Designing a minibinder against a bacterial GIY-YIG domain-containing protein

A protein surface that combines a strand's backbone, nonpolar side chains and charged groups poses a mixed chemical problem. A partner has to displace water while replacing the hydrogen bonds that water supplied. Here that surface belonged to a bacterial GIY-YIG domain-containing protein, and the partner was a 64-residue minibinder. All structures and binding outcomes that follow were computed, not measured.

The target sequence was: MYYVYILRCSDDSFYVGSTEHLQARVHAHNSGRGATYTFKRRPVRLMYAEAFETETQAIKRERQLKRWSAAKKQSLLDGDIETLRRLSKRRAQLCDLKASSG

The starting binder was: QSLQEFLDEGMRRLKREAARRAKSGRNLPFVLRYRDPKTEFVVRAAGKSPARAIRRMRRFAESF

Folding the sequences together gives this model.
Amino acid sequence: MYYVYILRCSDDSFYVGSTEHLQARVHAHNSGRGATYTFKRRPVRLMYAEAFETETQAIKRERQLKRWSAAKKQSLLDGDIETLRRLSKRRAQLCDLKASSG
Amino acid sequence: QSLQEFLDEGMRRLKREAARRAKSGRNLPFVLRYRDPKTEFVVRAAGKSPARAIRRMRRFAESF
Repeated sequence: MYYVYILRCSDDSFYVGSTEHLQARVHAHNSGRGATYTFKRRPVRLMYAEAFETETQAIKRERQLKRWSAAKKQSLLDGDIETLRRLSKRRAQLCDLKASSG
Repeated sequence: QSLQEFLDEGMRRLKREAARRAKSGRNLPFVLRYRDPKTEFVVRAAGKSPARAIRRMRRFAESF
């Protein structure tokens, strides 16, 4: 089983990683044997995890989540699909703003 | 809501979803999402069947 996870760091930033051993990896982050980013921002808290059957699936998801803004990550943690969709929109509805003058 | 209550309700919901999908032919994964109210930790589990998604959620929650 492979896990993609999101940590909340001490400066309120997010860290995304993947591992086969979630509990051990979170412990490594907090004990200073994780990543440079989290070492400087300890303590870290595990906020979110997803389970995958293959390493390839986990790595693909990890890369996707790493590219997301903090607002998109927070929406994922909150389960706020509407906000997540809105944050992913480009400009689809701007043209309709003038249509209603009631 | 306790984890067990969440899993019981989740199984009923996913079975209804599976029945709807059998009519439409859609082949999306079944997804469960649980938030621990004390720690705010969120677990997402998915599977090809309702039983698979439930088993993964239970296994994850029990292991952590």

The binder's second strand paired with a target strand, using the backbones of Val42 and Arg44. From its first strand, Arg33 and Arg35 reached the backbone around target Leu77. Its second helix and tail covered a surface running from target Glu53 past Tyr3 to Leu22 and Gln23. Each round mutated the best binder so far, the incumbent, and was judged against it.

Round one combined E40R and S63Q, and ranked about level. Position 40, on the second strand, only grazed target Met47 with either charge. In the second helix, Gln63 kept serine's backbone hydrogen bond to target Gln23 and added packing and a hydrogen bond with target Tyr3. Those additions brought no net benefit, and the starting design stayed.

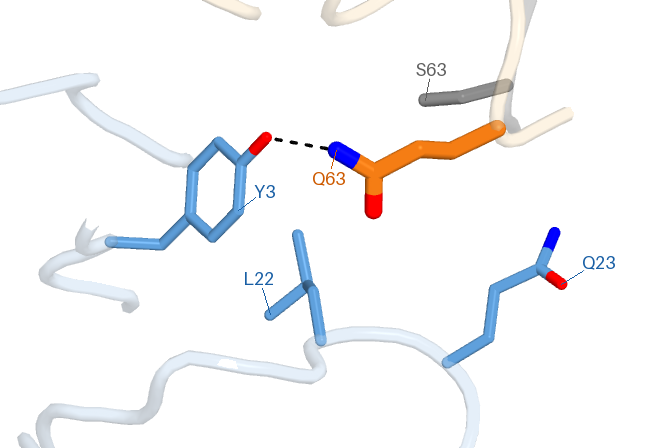
S63Q beside target Tyr3, Leu22 and Gln23, with the old side chain gray, the new one orange and target residues blue. These views use one predicted model apiece and draw its polar contacts as dashes; the text goes by what most predictions agree on, which may be fewer bonds.

Round two, R33K with F60H, came out far behind in the prediction. Binder Arg33 had hydrogen-bonded to the backbone of target Leu76 and Leu77, while binder Phe60 lay against target Tyr3, Leu22 and Ala49. The variant could not be placed reliably. Losing arginine's branched hydrogen-bonding group or introducing a polar ring could each have mattered.

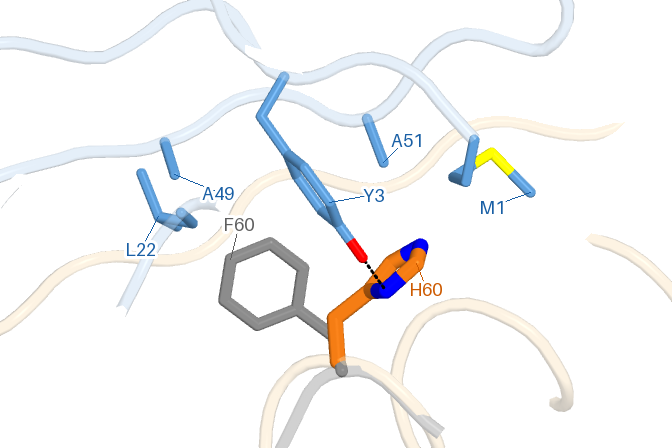
F60H amid target Met1, Tyr3, Leu22, Ala49 and Ala51.

In round three, F60V alone left the ranking essentially unchanged. The smaller side chain on the second helix still met target Tyr3, and traded Leu22 and Ala49 for Ala51. An aromatic ring seemed dispensable here, but a tie did not displace the incumbent.

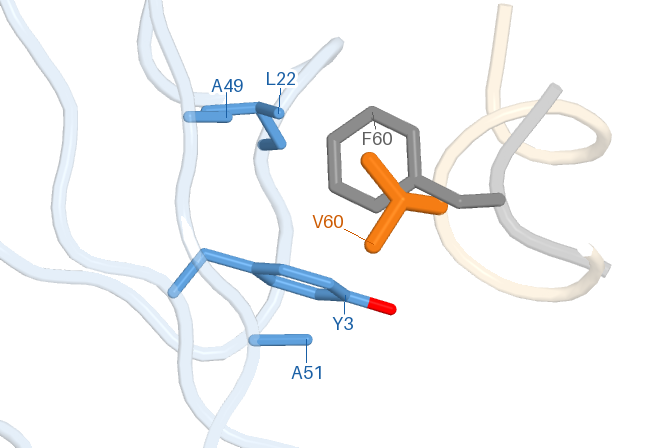
F60V with target Tyr3, Leu22, Ala49 and Ala51.

Round four paired F41V with F60W and also scored about the same. On the second strand, Phe41 had spanned target Leu46 through Ala49, whereas valine touched only Leu46. Binder Trp60 retained only target Tyr3. The narrower packing carried no evident net cost, and neither mutation was kept.

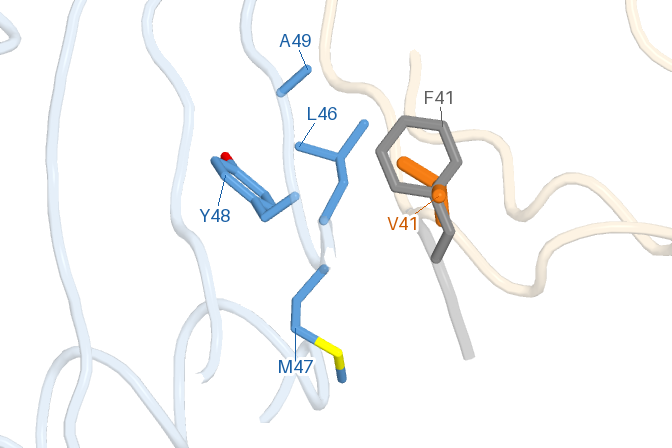
F41V along target Leu46, Met47, Tyr48 and Ala49.

F41I, in round five, was predicted to bind better. Isoleucine also reduced phenylalanine's broad contact to target Leu46 alone. Elsewhere, binder Phe60 gained target Ala51, while contacts with target Gly79 and Gln23 were lost. A compact aliphatic group may have fitted Leu46 better, though the contacts did not fully explain the gain. This became the incumbent.

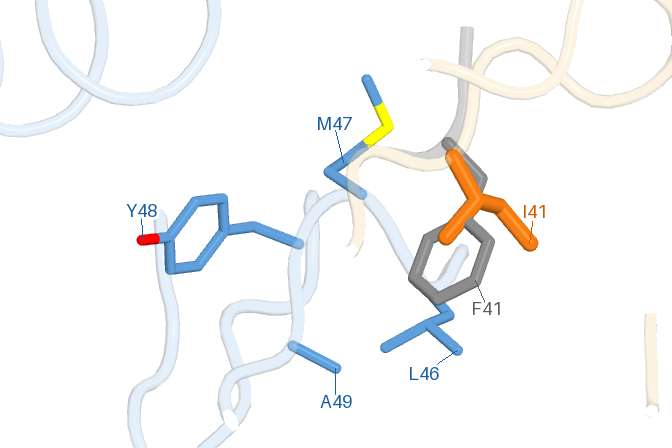
F41I beside the target segment from Leu46 to Ala49.

Round six introduced V42T and F60L, which together ranked about even and were set aside. Binder Thr42 preserved valine's strand pairing and contact with target Tyr48, adding a hydrogen bond to the backbone of target Leu77. Binder Leu60 covered less than phenylalanine had, keeping target Tyr3 and Ala49. The effects may have cancelled, or both may have been small.

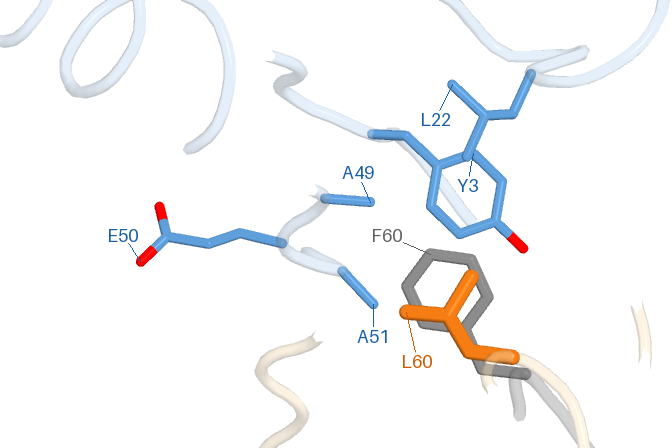
F60L with target Tyr3, Leu22, Ala49, Glu50 and Ala51.

With R33E and S63G, round seven ranked lower. Binder Glu33 lost arginine's hydrogen bonds to target Leu76 and Leu77, as expected of a carboxylate that cannot donate to backbone carbonyls. Binder Gly63 lost the bond to target Gln23 and may have loosened the helix. Binder Arg44 also came near the like-charged target Arg61, so several explanations remained open.

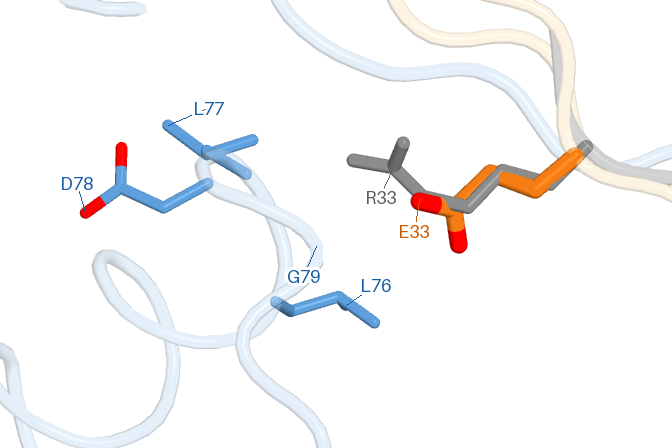
R33E near target Leu76, Leu77, Asp78 and Gly79.

Round eight, K48E, made no appreciable difference to the prediction. Neither lysine nor glutamate at this binder loop position held a consistent contact with the target, which probably explained the indifference to charge. Lysine stayed.

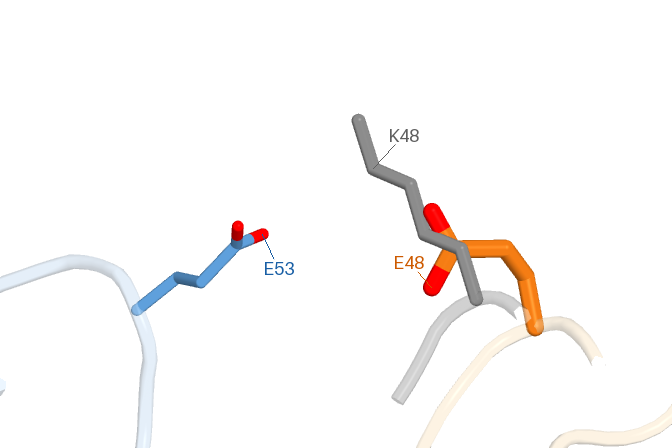
K48E shown with target Glu53.

In round nine, I41L roughly tied with the incumbent. Leucine reached beyond target Leu46 to Met47 and Tyr48, binder Glu40 formed a salt bridge with target Arg45, and binder Phe64 regained target Gln23. Broader contact did not translate into a higher rank, and isoleucine remained.

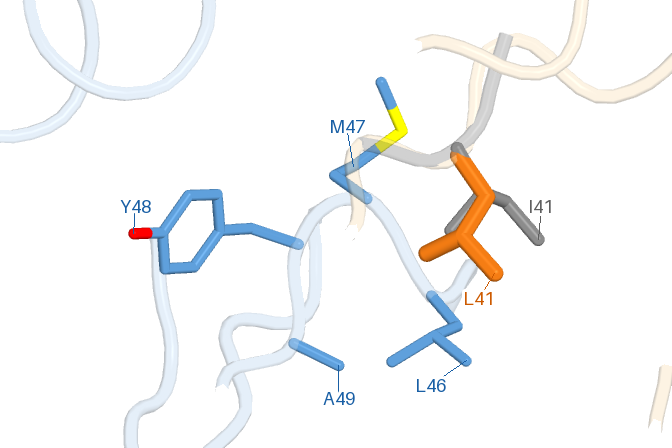
I41L alongside target Leu46, Met47, Tyr48 and Ala49.

Round ten joined R56M to F60V and came out far ahead in the prediction. In the second helix, Met56 gave up arginine's salt bridge to target Glu53 but extended its packing from target Met1 and Glu53 to Ala51 and Phe52. A turn away, Val60 kept only target Tyr3 and Ala51. Binder Arg44 gained a salt bridge to target Glu50, while also approaching target Arg61.

Since F60V had been neutral in an earlier background, the likely explanation was methionine's flexible nonpolar chain, perhaps helped by a smaller neighbor. R56M was never tested alone, however. Both mutations entered the incumbent.

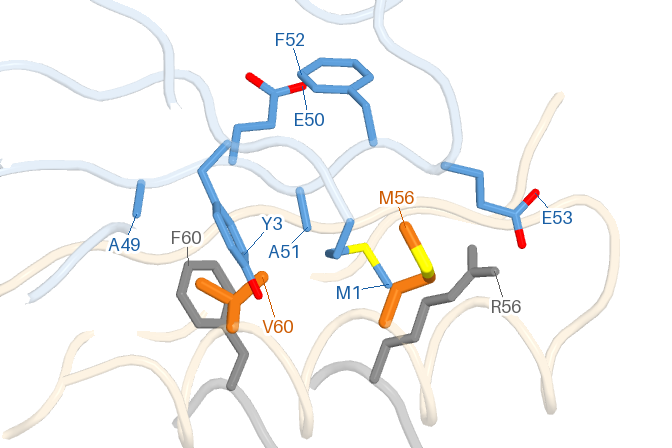
R56M and F60V with target Met1, Tyr3 and Ala49 through Glu53.

Round eleven, I41W with R52N, was expected to give a much weaker binder. Binder Trp41 kept target Leu46 and added Met47, but Asn52, in the second helix, lost arginine's salt bridge to target Glu53 and found no lasting partner. Either the missing charge pair or the bulky indole could have been costly.

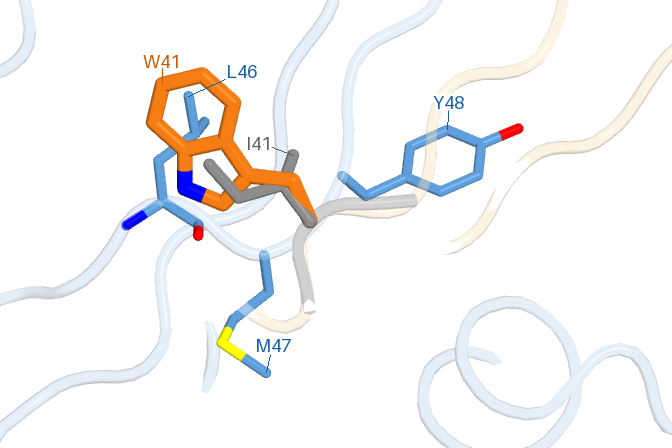
I41W next to target Leu46, Met47 and Tyr48.

V43F and R59S, in round twelve, were superior by the score. On the second strand, Phe43 rested against target Ala49, which valine had scarcely reached. In the helix, Ser59 exchanged arginine's contact with target Met1 for a hydrogen bond to target Tyr3. Binder Phe64 also picked up target Val26. Fuller packing and the new bond were both plausible contributors, and the pair was carried forward.

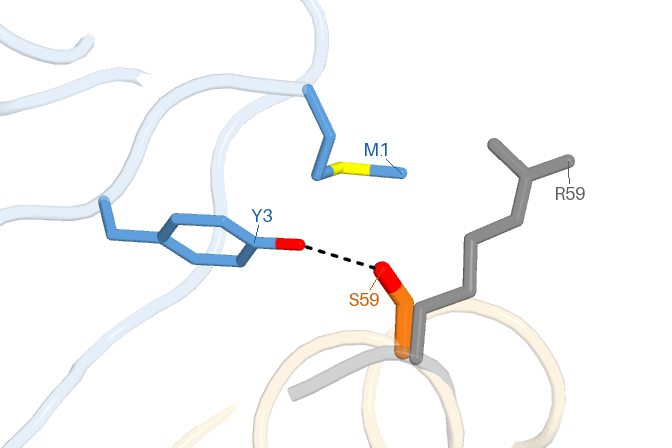
R59S beside target Met1 and Tyr3.

Round thirteen combined I41L and S63F and was predicted to bind worse. Binder Leu41 added target Met47. Binder Phe63 made a backbone hydrogen bond to target Gln23 but lost serine's packing against target Tyr3, and the recently gained Tyr3 hydrogen bond and Val26 contact disappeared. Because I41L had earlier been neutral, suspicion fell more on the large ring at 63.

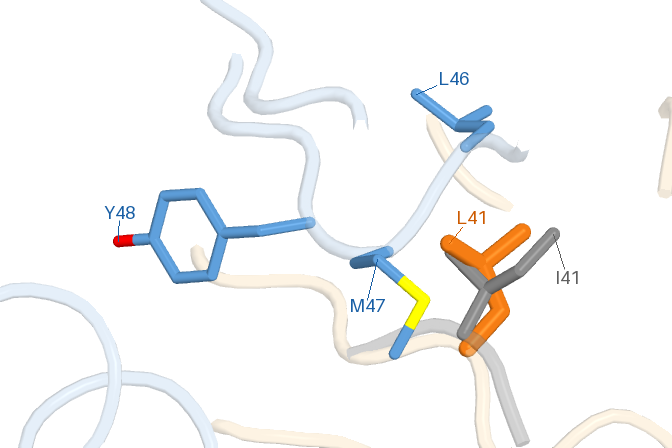
I41L with target Leu46, Met47 and Tyr48.

In round fourteen, R33F with V60F ranked far lower. Binder Phe33 replaced a hydrogen bond to the backbone of target Leu77 with packing against target Tyr48 and Leu76, and binder Phe60 added target Leu22. The binder shifted on the target, separating its Phe43 from target Ala49 and undoing its serines' interactions with target Tyr3. The added bulk may have been incompatible with the previous fit.

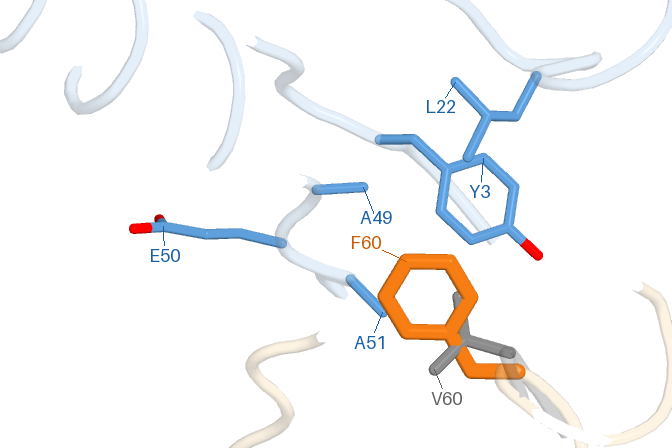
V60F with target Tyr3, Leu22 and Ala49 through Ala51, the old binder superimposed on the new pose.

Round fifteen, F43H plus V60M, was greatly inferior by the score. Binder His43 hardly reached target Ala49, where phenylalanine had packed, while Met60 kept all of valine's partners. The hydrogen bond to target Tyr3 passed from binder Ser59 to Ser63. A polar ring may have suited the alanine surface poorly, though crowding by methionine could not be excluded.

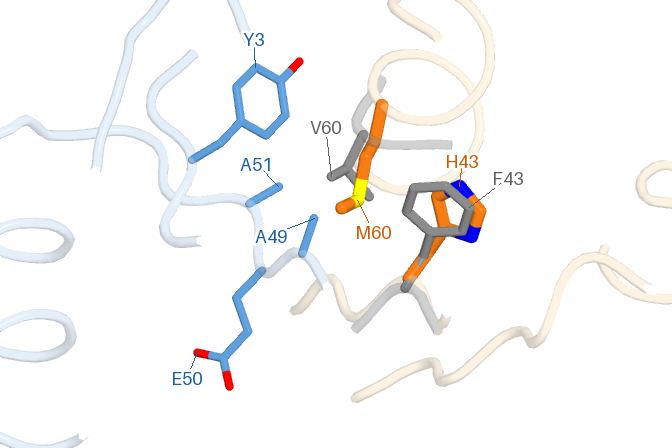
F43H and V60M near target Tyr3, Ala49, Glu50 and Ala51.

I41Y and R44I put round sixteen far behind in the prediction. Binder Tyr41 still touched target Leu46. Binder Ile44 preserved strand pairing and packing but lost the salt bridge to target Glu50, along with the potential repulsion from target Arg61. The Tyr3 hydrogen bond and Val26 contact on the target also vanished. The lost charge pair was a plausible cause, inseparable here from the aromatic at 41.

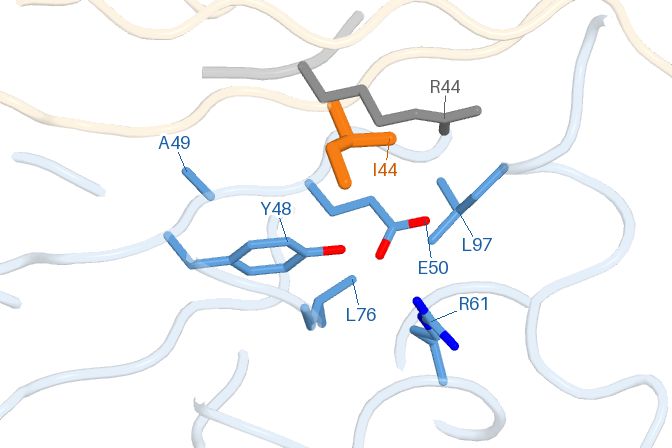
R44I among target Tyr48, Ala49, Glu50, Arg61, Leu76 and Leu97.

Round seventeen, I41V with S63P, finished about level. Valine met target Leu46 as isoleucine had. Binder Pro63 left target Tyr3 for packing and a backbone hydrogen bond with target Gln23. Proline often disrupts helices, but was perhaps tolerated because it sat at the very end of this one. The incumbent stood.

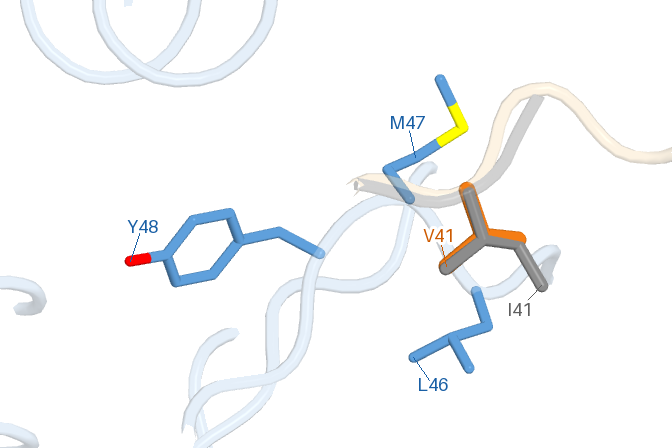
I41V beside target Leu46, Met47 and Tyr48.

In round eighteen, V42Y and R44E yielded what was expected to be a weaker binder. Strand pairing survived, and binder Tyr42 extended to target Leu77 and Gly79, but binder Arg33 lost its bond to that leucine. Binder Glu44 hydrogen-bonded to target Tyr48 while placing negative charge beside target Glu50, formerly a salt-bridge partner. Repulsion and displacement of Arg33 were both reasonable suspects.

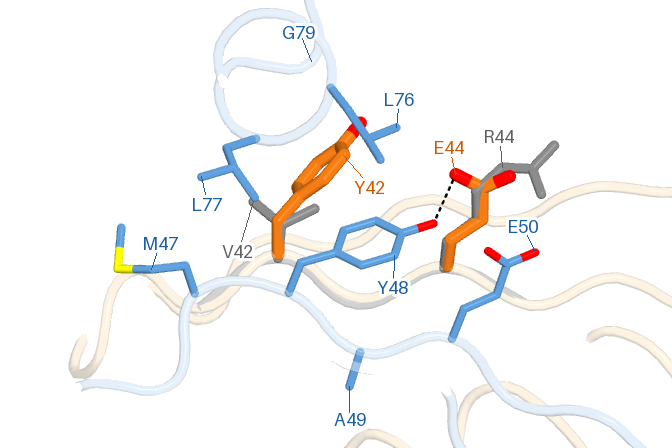
V42Y and R44E with target Met47 through Glu50, Leu76, Leu77 and Gly79.

S59V, in round nineteen, ranked about the same and was not adopted. Valine replaced serine's hydrogen bond to target Tyr3 with packing against target Met1 and Tyr3, and binder Val42 regained target Leu77. That hydrogen bond therefore appeared replaceable by nonpolar contact.

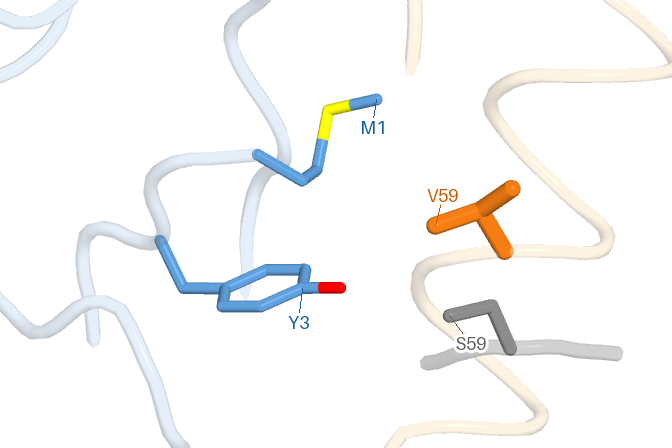
S59V next to target Met1 and Tyr3.

The best design overall was the incumbent from round twelve, carrying F41I, V43F, R56M, R59S and F60V. It ranked far higher than the start, and its interface was predicted with confidence.

Its sequence was: QSLQEFLDEGMRRLKREAARRAKSGRNLPFVLRYRDPKTEIVFRAAGKSPARAIRMMRSVAESF

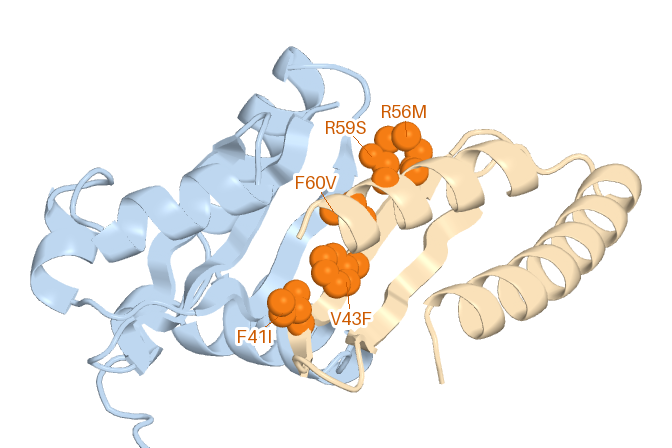
The whole final complex, with the target pale blue, the binder pale orange and side chains that differ from the start as orange spheres.

What the predictions favored was a paired strand flanked by well-fitted nonpolar side chains. The backbones of binder Val42 and Arg44 bonded to target Met47, Ala49 and Ala51. Binder position 41 suited an aliphatic residue against target Leu46, with isoleucine ahead of phenylalanine and leucine comparable to isoleucine. The best combination placed binder Phe43 on target Ala49, Met56 across target Met1, Ala51 and Phe52, and Val60 against target Tyr3. Binder position 59 accepted serine or valine. Binder Phe64, covering target Leu22, Val26 and Leu46, was never varied, nor was Arg35.

Around that core, the predictions favored keeping binder Arg33 at the backbone of target Leu77, Arg44 opposite target Glu50 and Arg52 opposite target Glu53. Every variant replacing one of these ranked lower, although each carried a second mutation. With the same caveat, the choices to avoid were tryptophan or tyrosine at binder position 41, tyrosine at 42, histidine at 43 or 60, methionine at 60, and glycine or phenylalanine at 63. Extra contacts alone did not reliably improve predicted binding to this target.